The target is the intracellular proteinase inhibitor BsuPI domain-containing protein from Shewanella.

Target sequence: MKRFIGCLSLLLVGCSATSTDVTAQNSKEAAAEVKPVMQAKTIMLGAGVSTMAETLLVGFLEAKEYTDPSKAMSLTHTVTNSQSRSVNLRFNSGMTADLWLYDPKGQKVWSSSQDMMYTQALRDVTLAPAQTIKSRFSVPAAIMEKVSGPGYRFEVKFAGKAEGSSLPLINAGSTPLIVK

Starting minibinder: MIKIDIYILDLNNKVLEKYELEAKDKEELNKMEFTYTPKSEEDFYIEVLIIDDGKYYSQRYFFIVEKQ

Folding the sequences together gives this model.
Amino acid sequence: MKRFIGCLSLLLVGCSATSTDVTAQNSKEAAAEVKPVMQAKTIMLGAGVSTMAETLLVGFLEAKEYTDPSKAMSLTHTVTNSQSRSVNLRFNSGMTADLWLYDPKGQKVWSSSQDMMYTQALRDVTLAPAQTIKSRFSVPAAIMEKVSGPGYRFEVKFAGKAEGSSLPLINAGSTPLIVK
Amino acid sequence: MIKIDIYILDLNNKVLEKYELEAKDKEELNKMEFTYTPKSEEDFYIEVLIIDDGKYYSQRYFFIVEKQ
Repeated sequence: MKRFIGCLSLLLVGCSATSTDVTAQNSKEAAAEVKPVMQAKTIMLGAGVSTMAETLLVGFLEAKEYTDPSKAMSLTHTVTNSQSRSVNLRFNSGMTADLWLYDPKGQKVWSSSQDMMYTQALRDVTLAPAQTIKSRFSVPAAIMEKVSGPGYRFEVKFAGKAEGSSLPLINAGSTPLIVK
Repeated sequence: MIKIDIYILDLNNKVLEKYELEAKDKEELNKMEFTYTPKSEEDFYIEVLIIDDGKYYSQRYFFIVEKQ
């Protein structure tokens, strides 16, 4: 369908200071169609660091394949400062991160914080270049016994906040639950 | 042998594309890159799942498609 390169006629309008012969000019195709320029995105596949600085911090979620439905499942979230400068983080409580479990329909069915009590004290943490913060989680066996079939997914909610940056704080921490 | 599954997801976690790669060890993995050119104007995730010796690691990256 259509597509015309209406952008070329912009220069014509900008240069005409004199007799614009507009009699019977029906060339009014005002809608410029903007085609997006799709920039390639490159990421490093090794642990920890993206080659594009899309976020201030980089996080990943580590787990073992789940093989025993009668046992709790352990996960570890690691947050790394990939900047060449220190990052100052503020936490509004004793919670560093919260782990949520979603069922295949996307409904939250458990979180690590739901049975925990946290201090309400503010914490300021300075994270030096390449320094990490680790959060360990244990999903109760009672919750793991209810996992049925594929499609369950974990998501980590990092609780730290940073000021003075235009970058998003951290990438999403999510992983499918893999059952062996 | 290390398995690498890469998912391109929309914001509703719908898998749009999947790529499967392998690395012989962690040294090779640490040098590997993945380059993706968006196929639409919609924002998306890239999710990398690395499976090695009964453990797996997952990272998800959010990308905004520039409109101009």

All structures and outcomes here are model predictions, not experimental results.

## Variant 1

M32F/S58T/Y61F is worth a look, because it is predicted to weaken binding. F32 keeps methionine's contacts with target L45. T58 still pairs with the backbone of target L61 but loses serine's hydrogen bond to target S174, and F61 trades target I43 for N171. The pose shifts, pulling binder I6 and F34 off target L45. These lost contacts may outweigh the new ones.

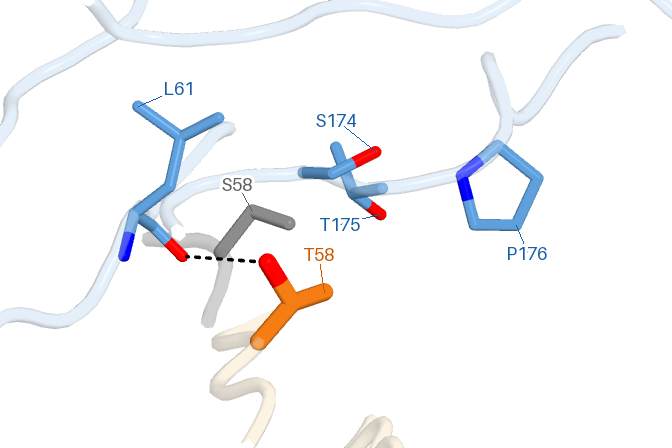
S58T near target L61, S174 and T175, with the old side chain gray, the new one orange and target residues blue. Each close-up shows one of several predicted models, with close polar atoms joined by dashes; the description keeps to bonds found in a majority of the models.

## Variant 2

If you make E33I/Y56E/Y57N in the starting binder, predicted binding goes down. Binder Y56 lies against target A63, K64, E65, T175 and I178, Y57 against F60 and E62, and E33 against T42 and M44. The variant has no reliable pose. Swapping aromatic rings for smaller polar groups probably costs packing, and E56 could repel target E65.

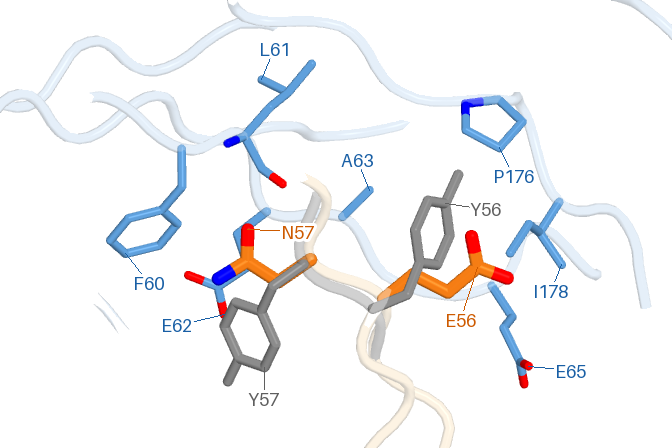
Y56E/Y57N laid onto the earlier pose, near target F60, E62, A63 and E65.

## Variant 3

For K55I/Y57R, the affinity forecast is a large improvement over the start. I55 gives up lysine's salt bridge to target E62, while R57 takes over tyrosine's packing against target F60 and E62. Arginine plausibly suits this spot, with a long stem for the ring and a positive tip near the acid, though neither mutation is tested alone. Binder E41 also gains contact with target M38. This becomes the current lead.

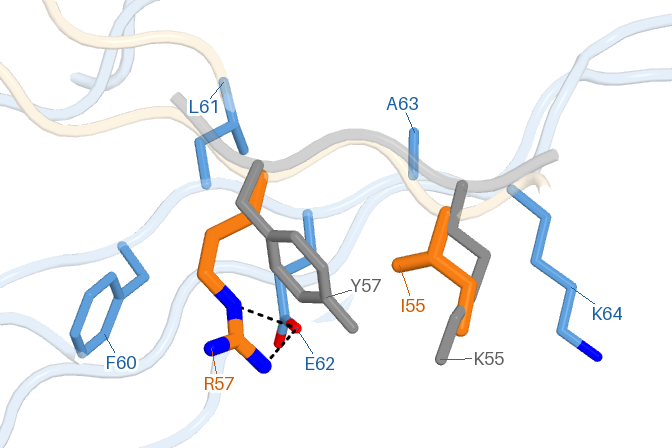
K55I/Y57R beside target F60, E62, A63 and K64.

## Variant 4

I6F/N30R/Y36E/R60H deserves a look, because it is predicted to impair binding severely. In the lead, binder I6 touches target L45, N30 is peripheral, and Y36 pairs with the backbone of target K41. Binder R60 forms a salt bridge to target E155 and a hydrogen bond to S174, which the shorter, mostly neutral histidine may struggle to keep. With no dependable pose, the cause stays uncertain.

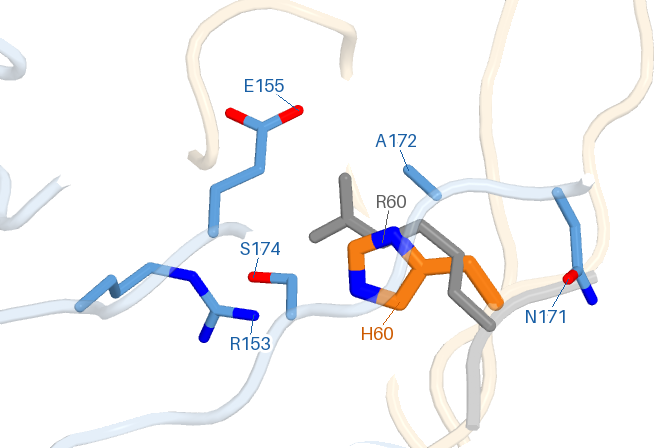
R60H near target R153, E155, N171 and S174.

## Variant 5

Make E47V/Y56N in the current lead, and predicted binding drops sharply. Binder E47 forms a salt bridge with target R153 and a hydrogen bond with S174, and valine can do neither. Asparagine offers much less surface than Y56 to target E65 and I178. Either loss could explain why no convincing complex emerges.

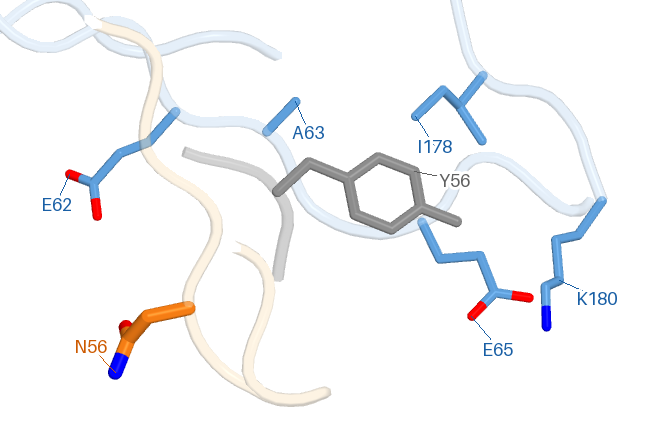
Y56N laid onto the earlier pose, near target A63, E65 and I178.

## Variant 6

The affinity forecast for Y36D/P38N/S58P/Q59E is a steep decline from the current lead. Proline has no backbone NH to donate, and P58 loses serine's strand pairing with target L61 along with the bond to S174. D36 keeps its backbone bond to target K41, but N38 leaves target M38, and E59 moves from target F60 to G48 and V49. The binder shifts, plausibly because its edge strand is disrupted.

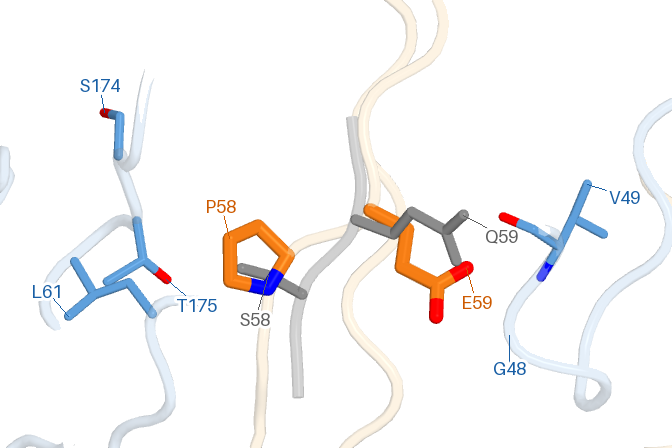
S58P/Q59E near target G48, V49 and L61, with the old binder laid onto the new pose.

## Variant 7

L49E/R57M merits a look, because it is predicted to weaken binding greatly. Binder position 49 leaves target P176 and forms a salt bridge with R153, close to the like-charged E155. Meanwhile binder E47 loses its own bridge to R153, so the new acid seems only to displace the old. In the shifted pose, the uncharged M57 leaves target F60 and E62 for V49.

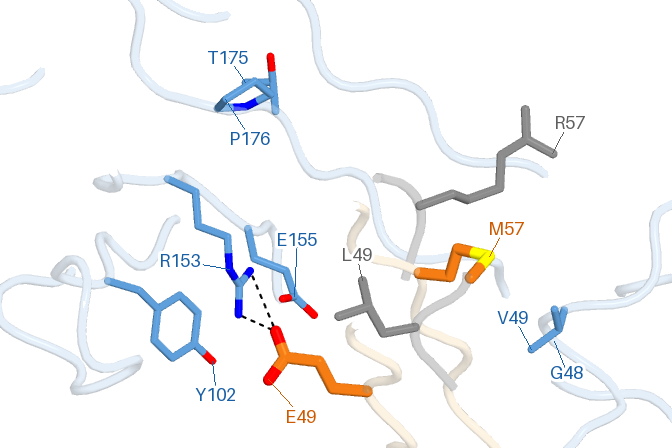
L49E/R57M with target V49, R153, E155 and P176.

## Variant 8

If you make S58P/Q59L/Y61V/E66R, expected binding falls a long way. P58 again loses the backbone pairing with target L61, which strengthens the case against proline in this strand. L59 moves from target F60 to V49 and T51, and the small V61 no longer reaches target I43. Binder position 66 makes no lasting contact before or after.

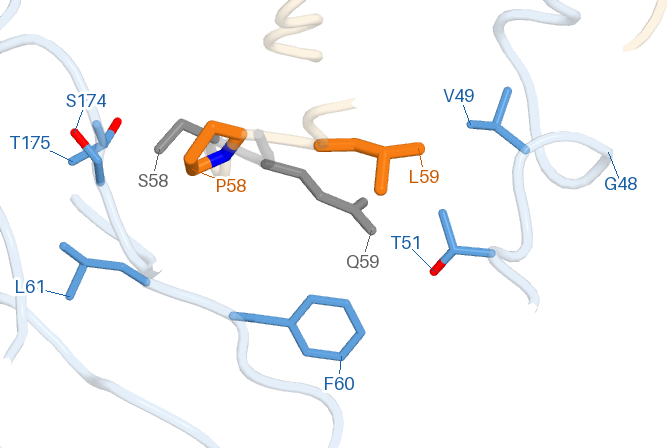
S58P/Q59L near target V49, T51, F60 and L61.

## Variant 9

For F44Y/V48M/I51K, the forecast is better affinity than the current lead. Valine at binder position 48 touches target L45, while the longer methionine reaches both I43 and L45. K51 turns a glancing contact with target I178 into a salt bridge with E65, and Y44, like the phenylalanine before it, only grazes target K41. Binder R57 also gains a hydrogen bond to the backbone of target L45. Fuller packing and the new charge pair may both help, and all three mutations carry forward.

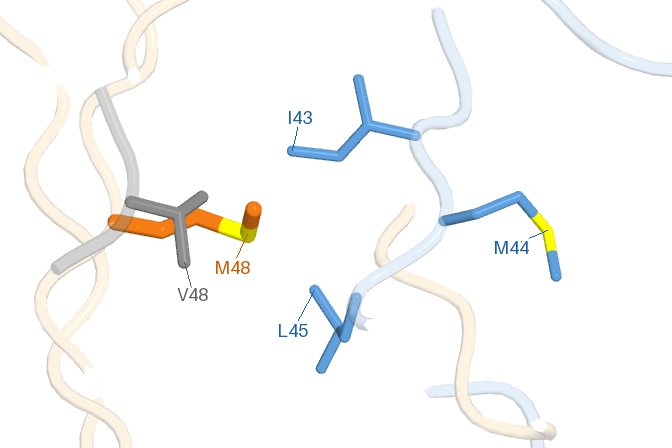
V48M beside target I43, M44 and L45.

## Variant 10

E22V/D53A/G54L/E66V is worth a look, because it is predicted to strengthen binding. Binder positions 22 and 53 have no stable target contact either way, and L54 keeps glycine's backbone bond to target E65. The clearest change is at binder position 66, where glutamate only brushes the target but valine packs against Q39 and pairs with its backbone. Valine favors extended backbones, so it may help the tail lie along the target. This is the new lead.

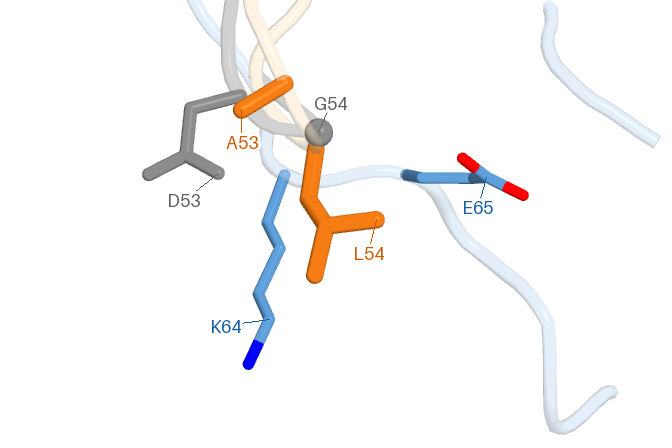
D53A/G54L near target K64 and E65.

## Variant 11

Introduce L29Y/E41V/L49Y/R57K, and modelled binding goes down steeply. K57 keeps the charge and the contact with target F60, but loses arginine's contacts with A47 and E62 and its bond to the L45 backbone. Y29 now bonds to that backbone, Y49 reaches target T175 and P176, and V41 moves from target M38 to P36. Binder I6 and F34 lose their packing on target L45 and I43, respectively. The added rings apparently cannot offset these losses.

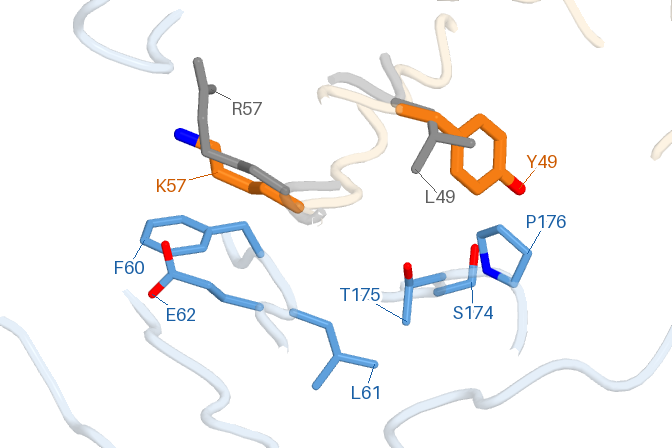
L49Y/R57K near target F60, E62, T175 and P176, with the old binder laid onto the new pose.

## Variant 12

The affinity outlook for E33M/R57H/Q59T is far below the current lead, and no trustworthy pose is found. Binder E33 rests on target T42 and M44, and Q59 on F60. Histidine is probably too short to span target L45, F60 and E62 as R57 does, although the other two mutations could share the blame.

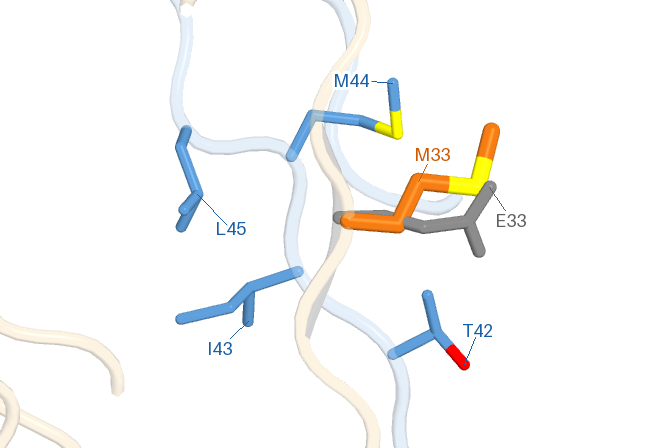
E33M laid onto the earlier pose, beside target T42 and M44.

## Variant 13

E47K/M48R/R60Q deserves a look, because it is predicted to impair binding heavily. K47 puts a positive charge where glutamate pairs with target R153, and R48 puts another where methionine meets the hydrophobic target I43 and L45. Q60 removes a like charge near target R153, but any relief is evidently not enough. The complex cannot be modelled with confidence, so these clashes are inferred.

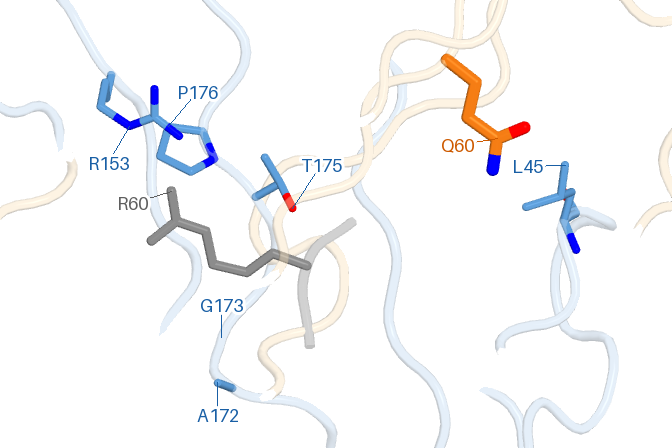
R60Q laid onto the earlier pose, near target R153 and A172.

## Variant 14

If you make Y56F/Q68E, predicted binding plunges and the pose becomes uncertain. In the lead, binder Y56 pairs with the backbone of target A63 and packs on E65, while Q68 pairs with target V37 and touches Q39. Phenylalanine and glutamate could in principle do the same, so the contacts do not explain the drop.

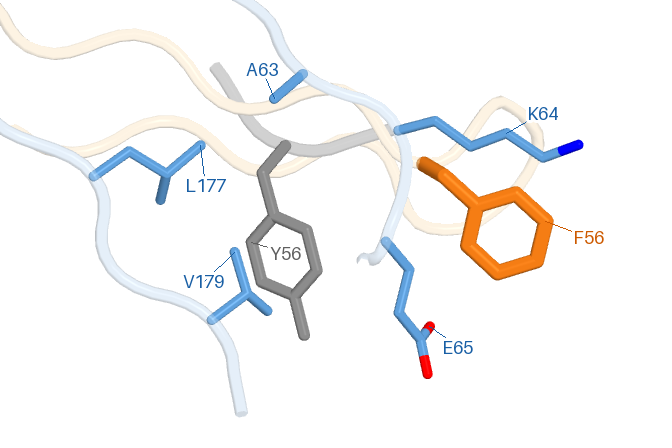
Y56F laid onto the earlier pose, near target A63, K64 and E65.

## Variant 15

For E33H/Y56R/R60K, the forecast is much weaker affinity than the current lead. The mutations alter the side chains facing target T42 and M44, E65, and A172, respectively. R56 might be expected to pair with target E65, yet no credible pose appears. Every replacement tried for binder E33, Y56 or R60 has fared poorly, though always alongside other mutations.

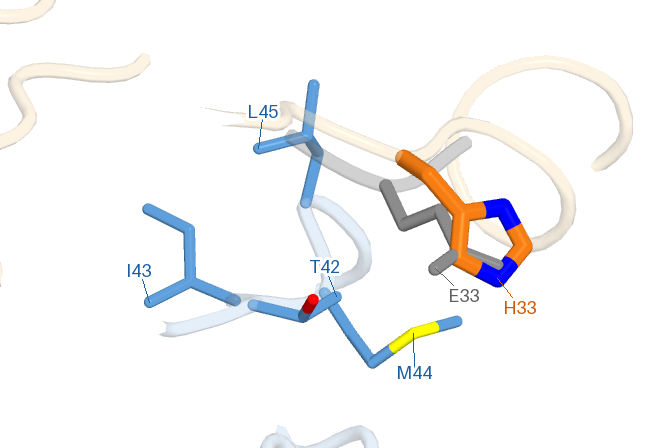
E33H laid onto the earlier pose, beside target T42 and M44.

## The final design

The best design is variant 10, which carries E22V/F44Y/V48M/I51K/D53A/G54L/K55I/Y57R/E66V. It has a confidently modelled interface and is predicted to bind far better than the start.

Final sequence: MIKIDIYILDLNNKVLEKYELVAKDKEELNKMEFTYTPKSEEDYYIEMLIKDALIYRSQRYFFIVVKQ

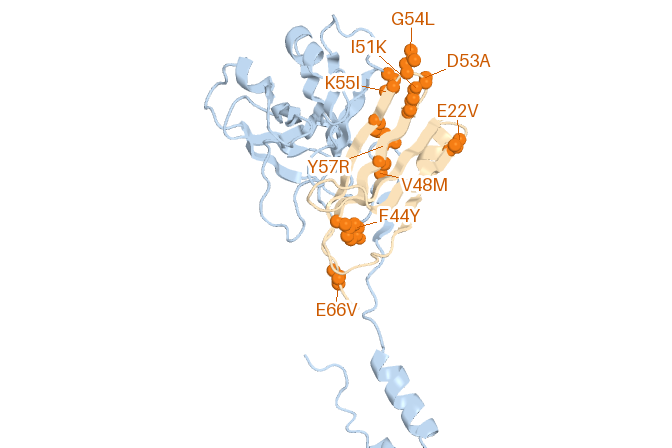
The whole final complex, with the target pale blue, the binder pale orange and side chains changed from the start as orange spheres.

## What this target wants

The predictions favor a binder that pairs backbones with two stretches of the target. Binder M32, F34 and Y36 run along target L45, I43 and K41, while L54, Y56 and S58 run along target E65, A63 and L61. A valine at binder position 66 appears to help add pairing with target Q39.

Target I43 and L45 call for hydrophobic cover, supplied by binder I6, L29, F34, M48 and Y61. Among charged residues, the models favor arginine at binder position 57 against target F60 and E62, glutamate at 47 for target R153, and lysine at 51 for target E65. Binder E33, Y56 and R60 look safest left alone.

The predictions argue against proline at binder position 58, positive charge at 47 or 48, an extra acid at 49, and replacing R57, even with lysine. Because every variant combines mutations, these preferences remain inferences.